Fitting a nanobody to a Leptospira helix-turn-helix protein

An arginine, with an aspartate one helical turn away and leucines and phenylalanines nearby, marks the binding site on this DNA-binding protein from Leptospira. All structures and effects described here come from computation and remain unverified by experiment.

The target, possibly one domain of the protein: MSELKTILKIIERRRSEIASELNDRDLLIQFIRSFVDLKRGNAADLARECKLPTSTISRIVTRTGAQPSLETILDVTEAVIKLQKMQ

The starting nanobody: QVQLVESGGGLVQAGGSLRLSCAASGSNFIPLLMGWYRQAPGKERELVAAINLGGMTNYADSVKGRFTISRDNAKNTVYLQMNSLKPEDTAVYYCNFRIFNFSSRTGRTDNYWGKGTPVTVSS

Predicted starting complex, target first:
Amino acid sequence: MSELKTILKIIERRRSEIASELNDRDLLIQFIRSFVDLKRGNAADLARECKLPTSTISRIVTRTGAQPSLETILDVTEAVIKLQKMQ
Amino acid sequence: QVQLVESGGGLVQAGGSLRLSCAASGSNFIPLLMGWYRQAPGKERELVAAINLGGMTNYADSVKGRFTISRDNAKNTVYLQMNSLKPEDTAVYYCNFRIFNFSSRTGRTDNYWGKGTPVTVSS
């Protein structure tokens, strides 16, 4: 009985997390894009900070090619925040 | 729907100052990027200054050191402090917001433009 309630709670939590991830992903990508679009050279600086190719940064912000993992988006977002603080 | 309201333009003598303001009305959005553009008669619209959510700025070379962009996130307002004005600063100034709408399922941003506020700098 309690095991089934535990299973049902996990399902509910995971469905809610899936829904919120979609909105979070969109906002984070647009935040990254606003940094890239603000100033020439920001994409290259971001790529360097993330140890990613500049083409990977471009594909993330234009939403082309393979979708990045949420972990990758979080790492890139943290890099943007770091670079903005160093300015 | 988001509406932009500009204010602060007008006529000023060379060497003077003006402060432009632009506020976005509405709810359930984040202004990710705010900026000011200007267009003089017979010329193309050009970027003057932009500021992002993190406060990082970009200025046209012609205004660096004289103009300061800032934002008030609580009021969804962008400001342009224009000091040491020159006759070549004469133009119509437009605010521009790139806004993320939380209600959108597509992650789409929208660009909004103000109606423009004329600035005339007399010699």
């Amino acid at each position: 009985m309690s095991e089934l309630k535990t299973i049902l709670k996990i399902i509910e939590r995971r469905r809610s997390e899936i829904a919120s991830e979609l909105n979070d992903r969109d906002l984070l990508i647009q935040f990254i894009r606003s940094f890239v679009d603000l100033k020439r050279g920001n994409a290259a600086d971001l790529a360097r900070e993330c140890k990613l190719p500049t083409s990977t940064i471009s594909r993330i912000v234009t939403r082309t090619g393979a979708q990045p993992s949420l972990e990758t988006i979080l790492d890139v977002t943290e890099a943007v925040i770091k670079l903005q603080k160093m300015q | 729907q988001v509406q932009l309201v500009e204010s602060g333009g007008g006529l000023v003598q060379a060497g003077g100052s003006l402060r432009l303001s632009c506020a976005a009305s509405g709810s359930n959005f984040i202004p990710l990027l705010m900026g000011w553009y200007r267009q003089a008669p017979g010329k193309e619209r050009e970027l003057v200054a932009a500021i992002n959510l993190g406060g990082m700025t970009n200025y046209a070379d012609s205004v660096k050191g004289r103009f300061t962009i800032s934002r008030d996130n609580a009021k969804n307002t962008v400001y342009l402090q224009m000091n040491s004005l020159k006759p070549e600063d004469t133009a119509v100034y437009y605010c521009n917001f790139r806004i993320f709408n939380f209600s959108s399922r597509t992650g789409r941003t929208d660009n909004y433009w103000g109606k423009g506020t004329p600035v005339t700098v007399s010699s």

Numbering runs sequentially along each chain, without an antibody scheme. Substitutions are always in the binder, and each design is compared with the reference, the best design so far.

Problem: Binder G54 in CDR2 grazes target Q84, and the backbone of G107 in CDR3 hydrogen-bonds to target D26 and Q30. Should G54->R/G107->K be considered a gain-of-binding variant?

Solution: No, predicted binding falls sharply, and no reliable pose emerges. Either glycine may occupy a spot too tight for a long, charged side chain.

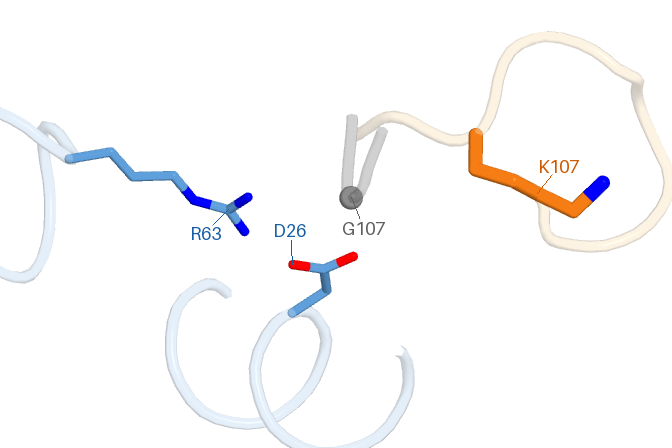
G107->K overlaid on the reference pose near target D26 and R63, with the old residue gray, the new orange and the target's blue. Throughout, dashed lines are the polar contacts of just the one model drawn; the text goes by what most predictions agree on, which may be fewer bonds.

Problem: Binder L32 in CDR1 rests on target Q30, while N52 in CDR2 touches target L38 and hydrogen-bonds to Q84. L32->H/N52->V: keep or toss?

Solution: Toss; predicted binding worsens. The model finds no convincing pose, so contacts cannot show which substitution is responsible.

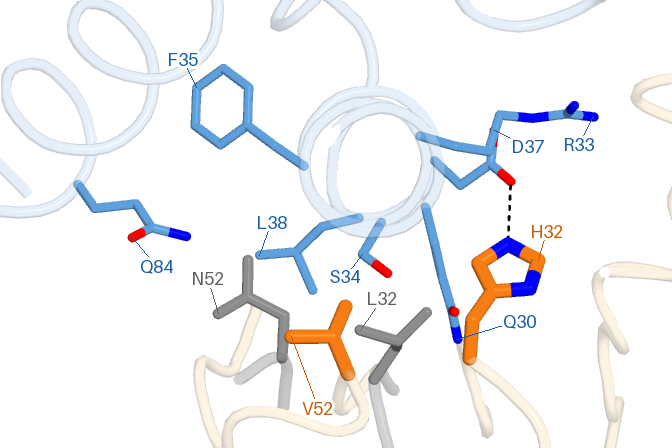
L32->H/N52->V near target Q30, S34, L38 and Q84.

Problem: Binder M56 in CDR2 lies against target F35, L38, Q84 and Q87. Would M56->F strengthen the grip?

Solution: No, predicted binding stays roughly level. Phenylalanine keeps those partners and reaches target K39, suggesting that this patch accepts extra hydrophobic bulk without rewarding it. M56 stays.

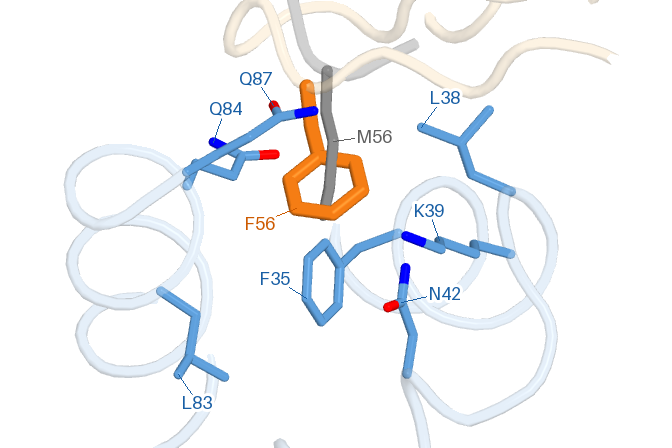
M56->F beside target F35, L38, K39, Q84 and Q87.

Problem: Binder L53 in CDR2 leans on target F31. What happens to affinity with L53->V?

Solution: Computed affinity holds steady. Valine still meets F31, so a shorter hydrophobic side chain seems sufficient. L53 stays.

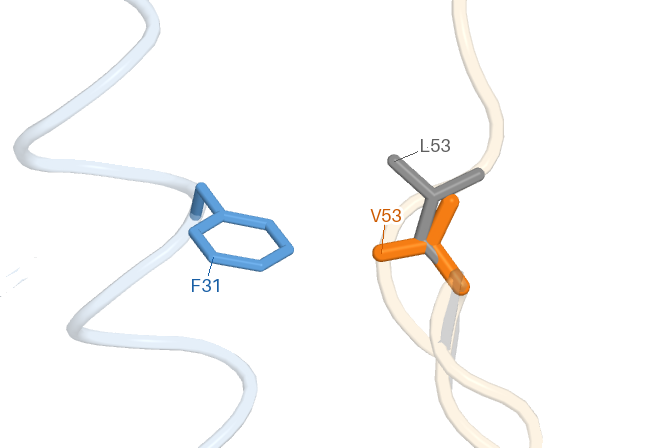
L53->V beside target F31.

Problem: In CDR3, binder F100 covers target D26, L27 and Q30, while T106 skims target D26 and R63. Does F100->H/T106->K leave affinity intact?

Solution: Yes, predicted affinity is about the same. Histidine keeps D26 and L27 but loses Q30, and lysine only brushes target N23 and D26. A smaller ring may suffice in this pose. Neither is adopted.

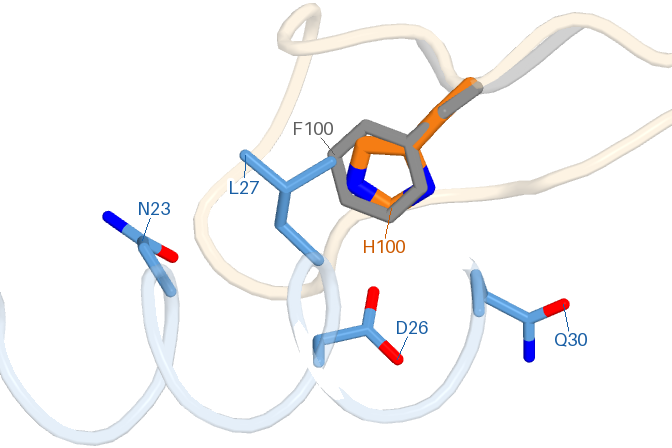
F100->H near target D26, L27 and Q30.

Problem: Binder I30 in CDR1 touches target L27. Does I30->W weaken or strengthen the association?

Solution: It weakens the modelled association. Tryptophan still touches L27, and binder N52 gains contact with target S34, so the contacts leave the loss unexplained.

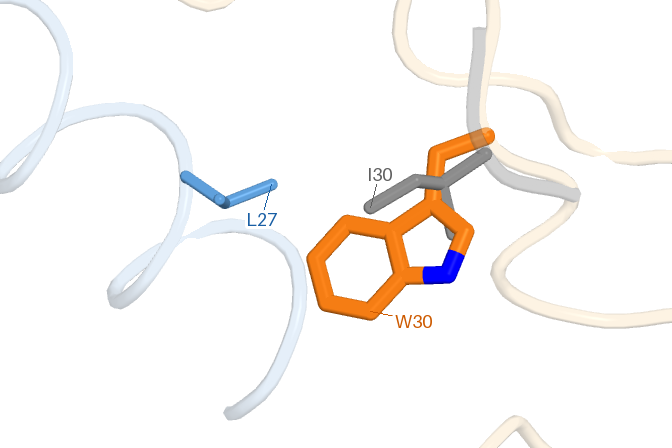
I30->W beside target L27.

Problem: In CDR1, binder L32 rests on target Q30, and L33 grazes target L38. Should L32->F/L33->N be considered a gain-of-binding variant?

Solution: No, predicted binding is neutral. Phenylalanine spreads over target Q30, R33 and S34, and both new residues hydrogen-bond to S34, phenylalanine through its backbone. However, binder I30 leaves target L27, and binder R98 packs less closely with target D37. Gains and losses may cancel, and the reference stands.

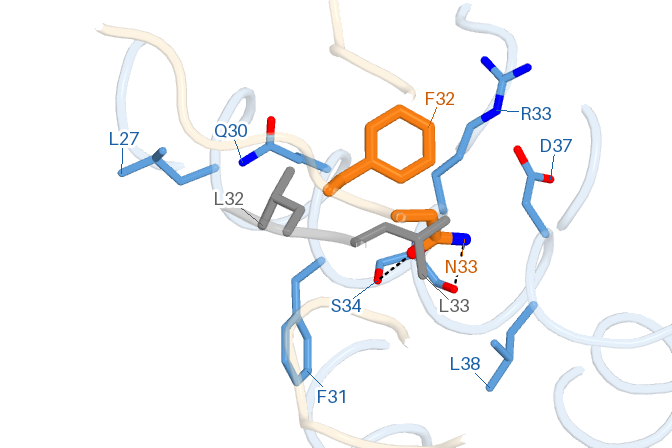
L32->F/L33->N near target Q30, R33, S34 and L38.

Problem: Binder L32 contacts target Q30, and M56 lies against target F35, L38, Q84 and Q87. L32->I/M56->K: keep or toss?

Solution: Toss; predicted binding is far worse, with no dependable pose. Lysine is the likelier cause, since it brings charge to a hydrophobic patch near target K39, but the pair does not isolate it.

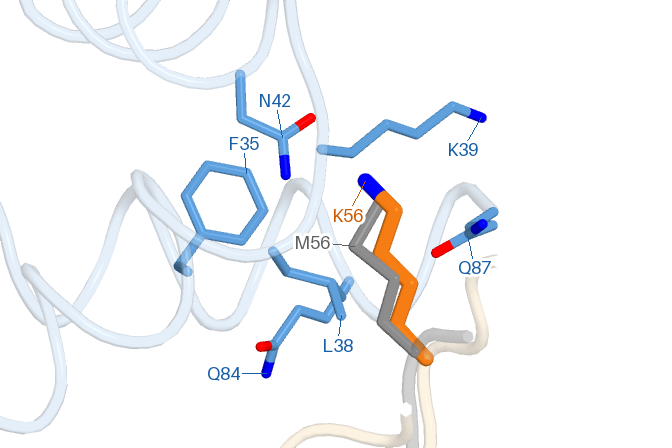
M56->K overlaid on the reference pose near target F35, L38 and K39.

Problem: Binder F102 in CDR3 sits against target L27. Would F102->S strengthen the grip?

Solution: Yes, predicted binding strengthens, and this becomes the reference. Serine makes no stable contact, but the pose shifts. Binder L32 moves from target Q30 toward R33 and S34, and binder L33 reaches target D37. Binder I30 leaves target L27, and binder F100 leaves target D26. Removing the ring may free the nanobody to settle better along the helix.

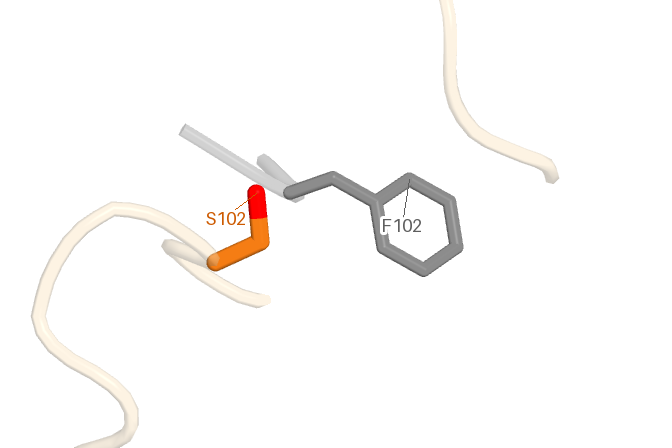
F102->S, with the old binder overlaid on the new pose and no target residue close enough to draw.

Problem: Binder N52 now touches target S34 and L38 and hydrogen-bonds to Q84 and the S34 backbone. Binder N111 in CDR3 has no lasting target contact. What happens to affinity with N52->A/N111->D?

Solution: Computed affinity rises, and both substitutions enter the reference. Alanine keeps the packing without the hydrogen bonds, aspartate stays clear of the target, and binder F100 loses target I29. A small side chain may fit more snugly at 52, though either substitution could be responsible.

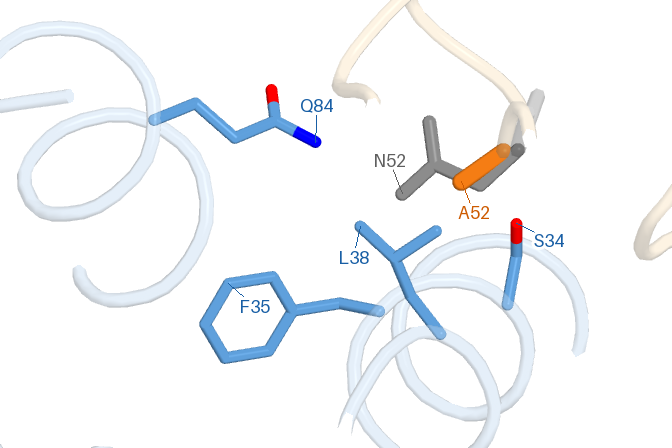
N52->A near target S34, L38 and Q84.

Problem: In the current reference, binder L32 touches target Q30 and S34, and L53 covers target Q30, F31 and S34. Does L32->S/L53->A leave affinity intact?

Solution: No, predicted affinity drops steeply. Both backbones still hydrogen-bond to S34, but serine packs only against Q30, and alanine loses its packing altogether. Binder T57 also loses its backbone hydrogen bond to target Q87. Backbone bonds apparently cannot replace hydrophobic cover of the helix.

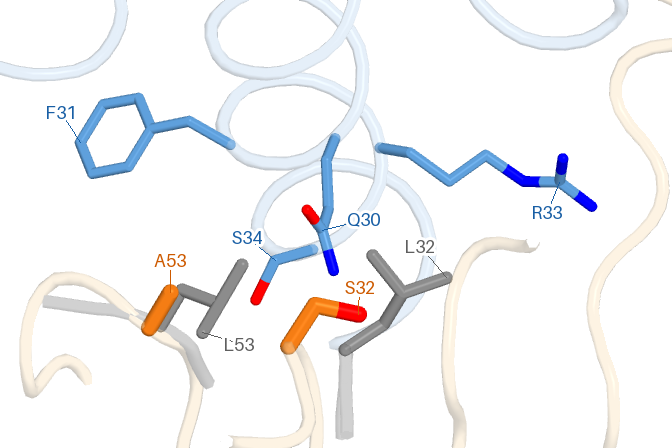
L32->S/L53->A near target Q30, F31 and S34.

Problem: Binder L32 lies over target Q30 and S34, with a backbone hydrogen bond to S34. Does L32->E weaken or strengthen the association?

Solution: It weakens the predicted association. Glutamate forms a salt bridge with target R33 but also approaches the negative target D37. Backbone hydrogen bonds disappear at position 32, between binder T57 and target Q87, and between binder G107 and target R33. Repulsion and the cost of burying a charge probably outweigh the bridge.

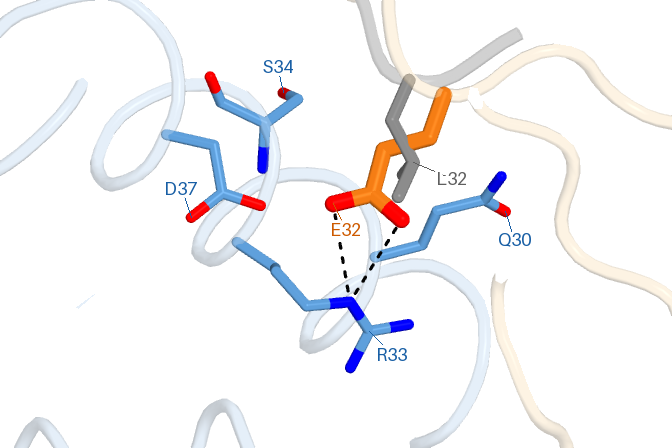
L32->E near target Q30, R33, S34 and D37.

Problem: Binder A52 nestles against target S34 and L38, and G54 grazes target F31. Should A52->S/G54->R be considered a gain-of-binding variant?

Solution: No, the model predicts a large loss and gives no trustworthy pose. Both designs containing R54 behave this way, which suggests crowding by arginine, although it is never tested alone.

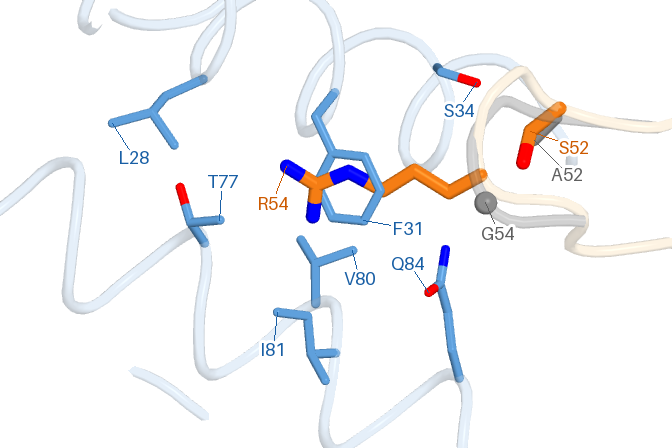
A52->S/G54->R overlaid on the reference pose near target F31, S34 and Q84.

Problem: Binder L32 touches target Q30 and S34, and F100 rests on target Q30 and R33. L32->I/F100->W: keep or toss?

Solution: Keep; predicted binding improves, making this the reference. Isoleucine adds contact with target R33. Tryptophan spans target D26, I29, Q30, R33 and R63 and hydrogen-bonds to D26. Binder S102 now hydrogen-bonds to D26 too, and the binder L53 backbone to target Q84. The broad ring with its NH donor plausibly helps, but the credit belongs to the pair. Isoleucine's fit here also adds to the suspicion of K56 earlier.

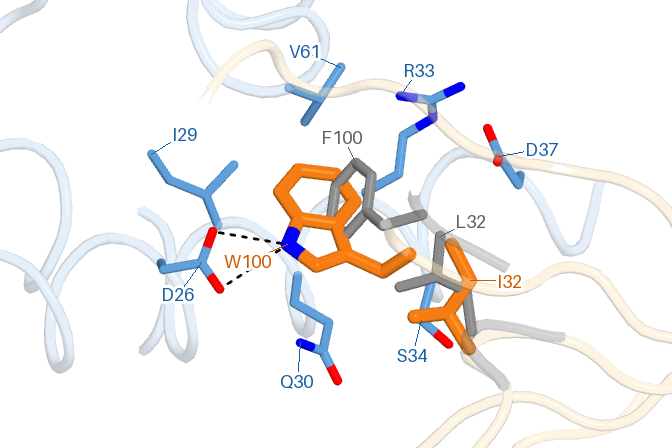
L32->I/F100->W near target D26, I29, Q30, R33 and S34.

Problem: Binder L33 lies against target D37 and L38. Would L33->H strengthen the grip?

Solution: No, the modelled grip weakens. Histidine only skims D37 and loses L38, despite a new hydrogen bond between binder R105 and target N23. Leucine's packing probably matters in this pose, whereas it was marginal when asparagine was tolerated earlier.

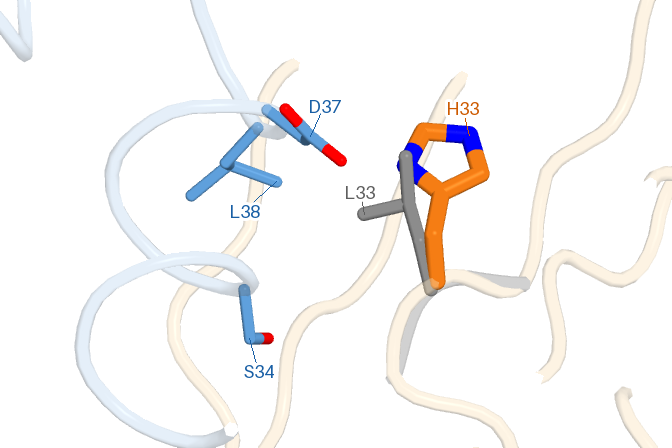
L33->H near target S34, D37 and L38.

Problem: Binder I32 covers target Q30, R33 and S34, and M56 lies against target F35, L38, Q84 and Q87. What happens to affinity with I32->Y/M56->V?

Solution: Predicted affinity holds about steady. Tyrosine adds packing and a hydrogen bond to target D37, while valine loses F35 and binder T57 loses its bond to target Q87. These effects may offset each other, and the reference stands.

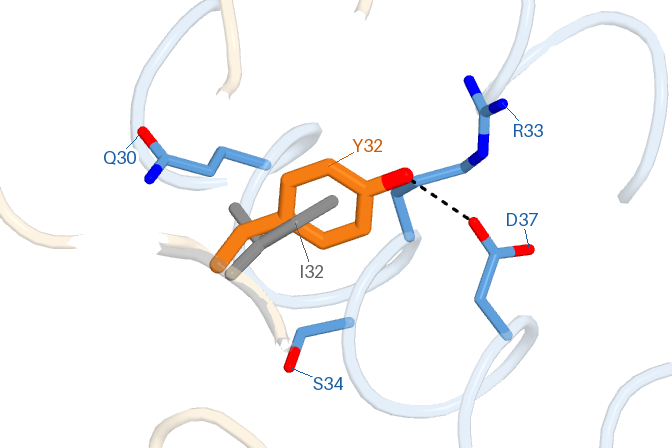
I32->Y near target Q30, R33, S34 and D37.

The best design carries L32->I/N52->A/F100->W/F102->S/N111->D. It has a confidently modelled interface and is predicted to bind far better than the start.

Its sequence: QVQLVESGGGLVQAGGSLRLSCAASGSNFIPILMGWYRQAPGKERELVAAIALGGMTNYADSVKGRFTISRDNAKNTVYLQMNSLKPEDTAVYYCNFRIWNSSSRTGRTDDYWGKGTPVTVSS

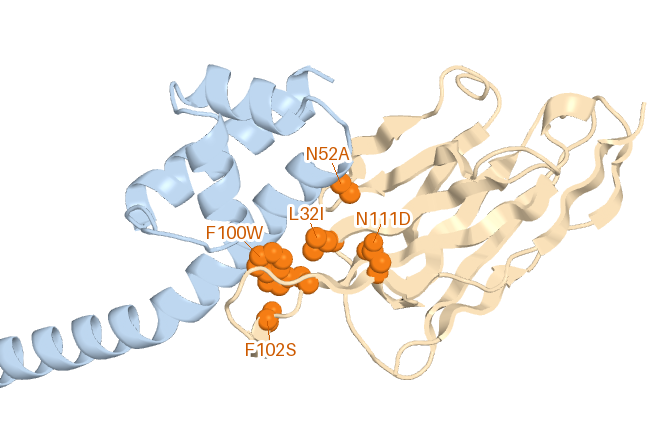
The final complex, with the target pale blue, the binder pale orange and side chains that differ from the start as orange spheres.

The predictions favor a binder that covers the target helix from D26 to L38 with mostly uncharged side chains. Binder position 32 suits a hydrophobic residue over target Q30, R33 and S34, and 33 suits leucine against target D37 and L38. Position 53 needs enough bulk to reach target F31, while 56 accepts methionine or phenylalanine beside target F35 and L38. The favored combination has alanine at 52, tryptophan at 100 and a small serine at 102, the last two hydrogen-bonding to target D26. Binder R98 retains its salt bridge to target D37, although it is never varied.

The predictions argue against tryptophan at binder position 30, glutamate at 32, histidine at 33, and shrinking 32 and 53 together. Long positive side chains at 54, 56 and 107 also look risky, though each appears only alongside another substitution.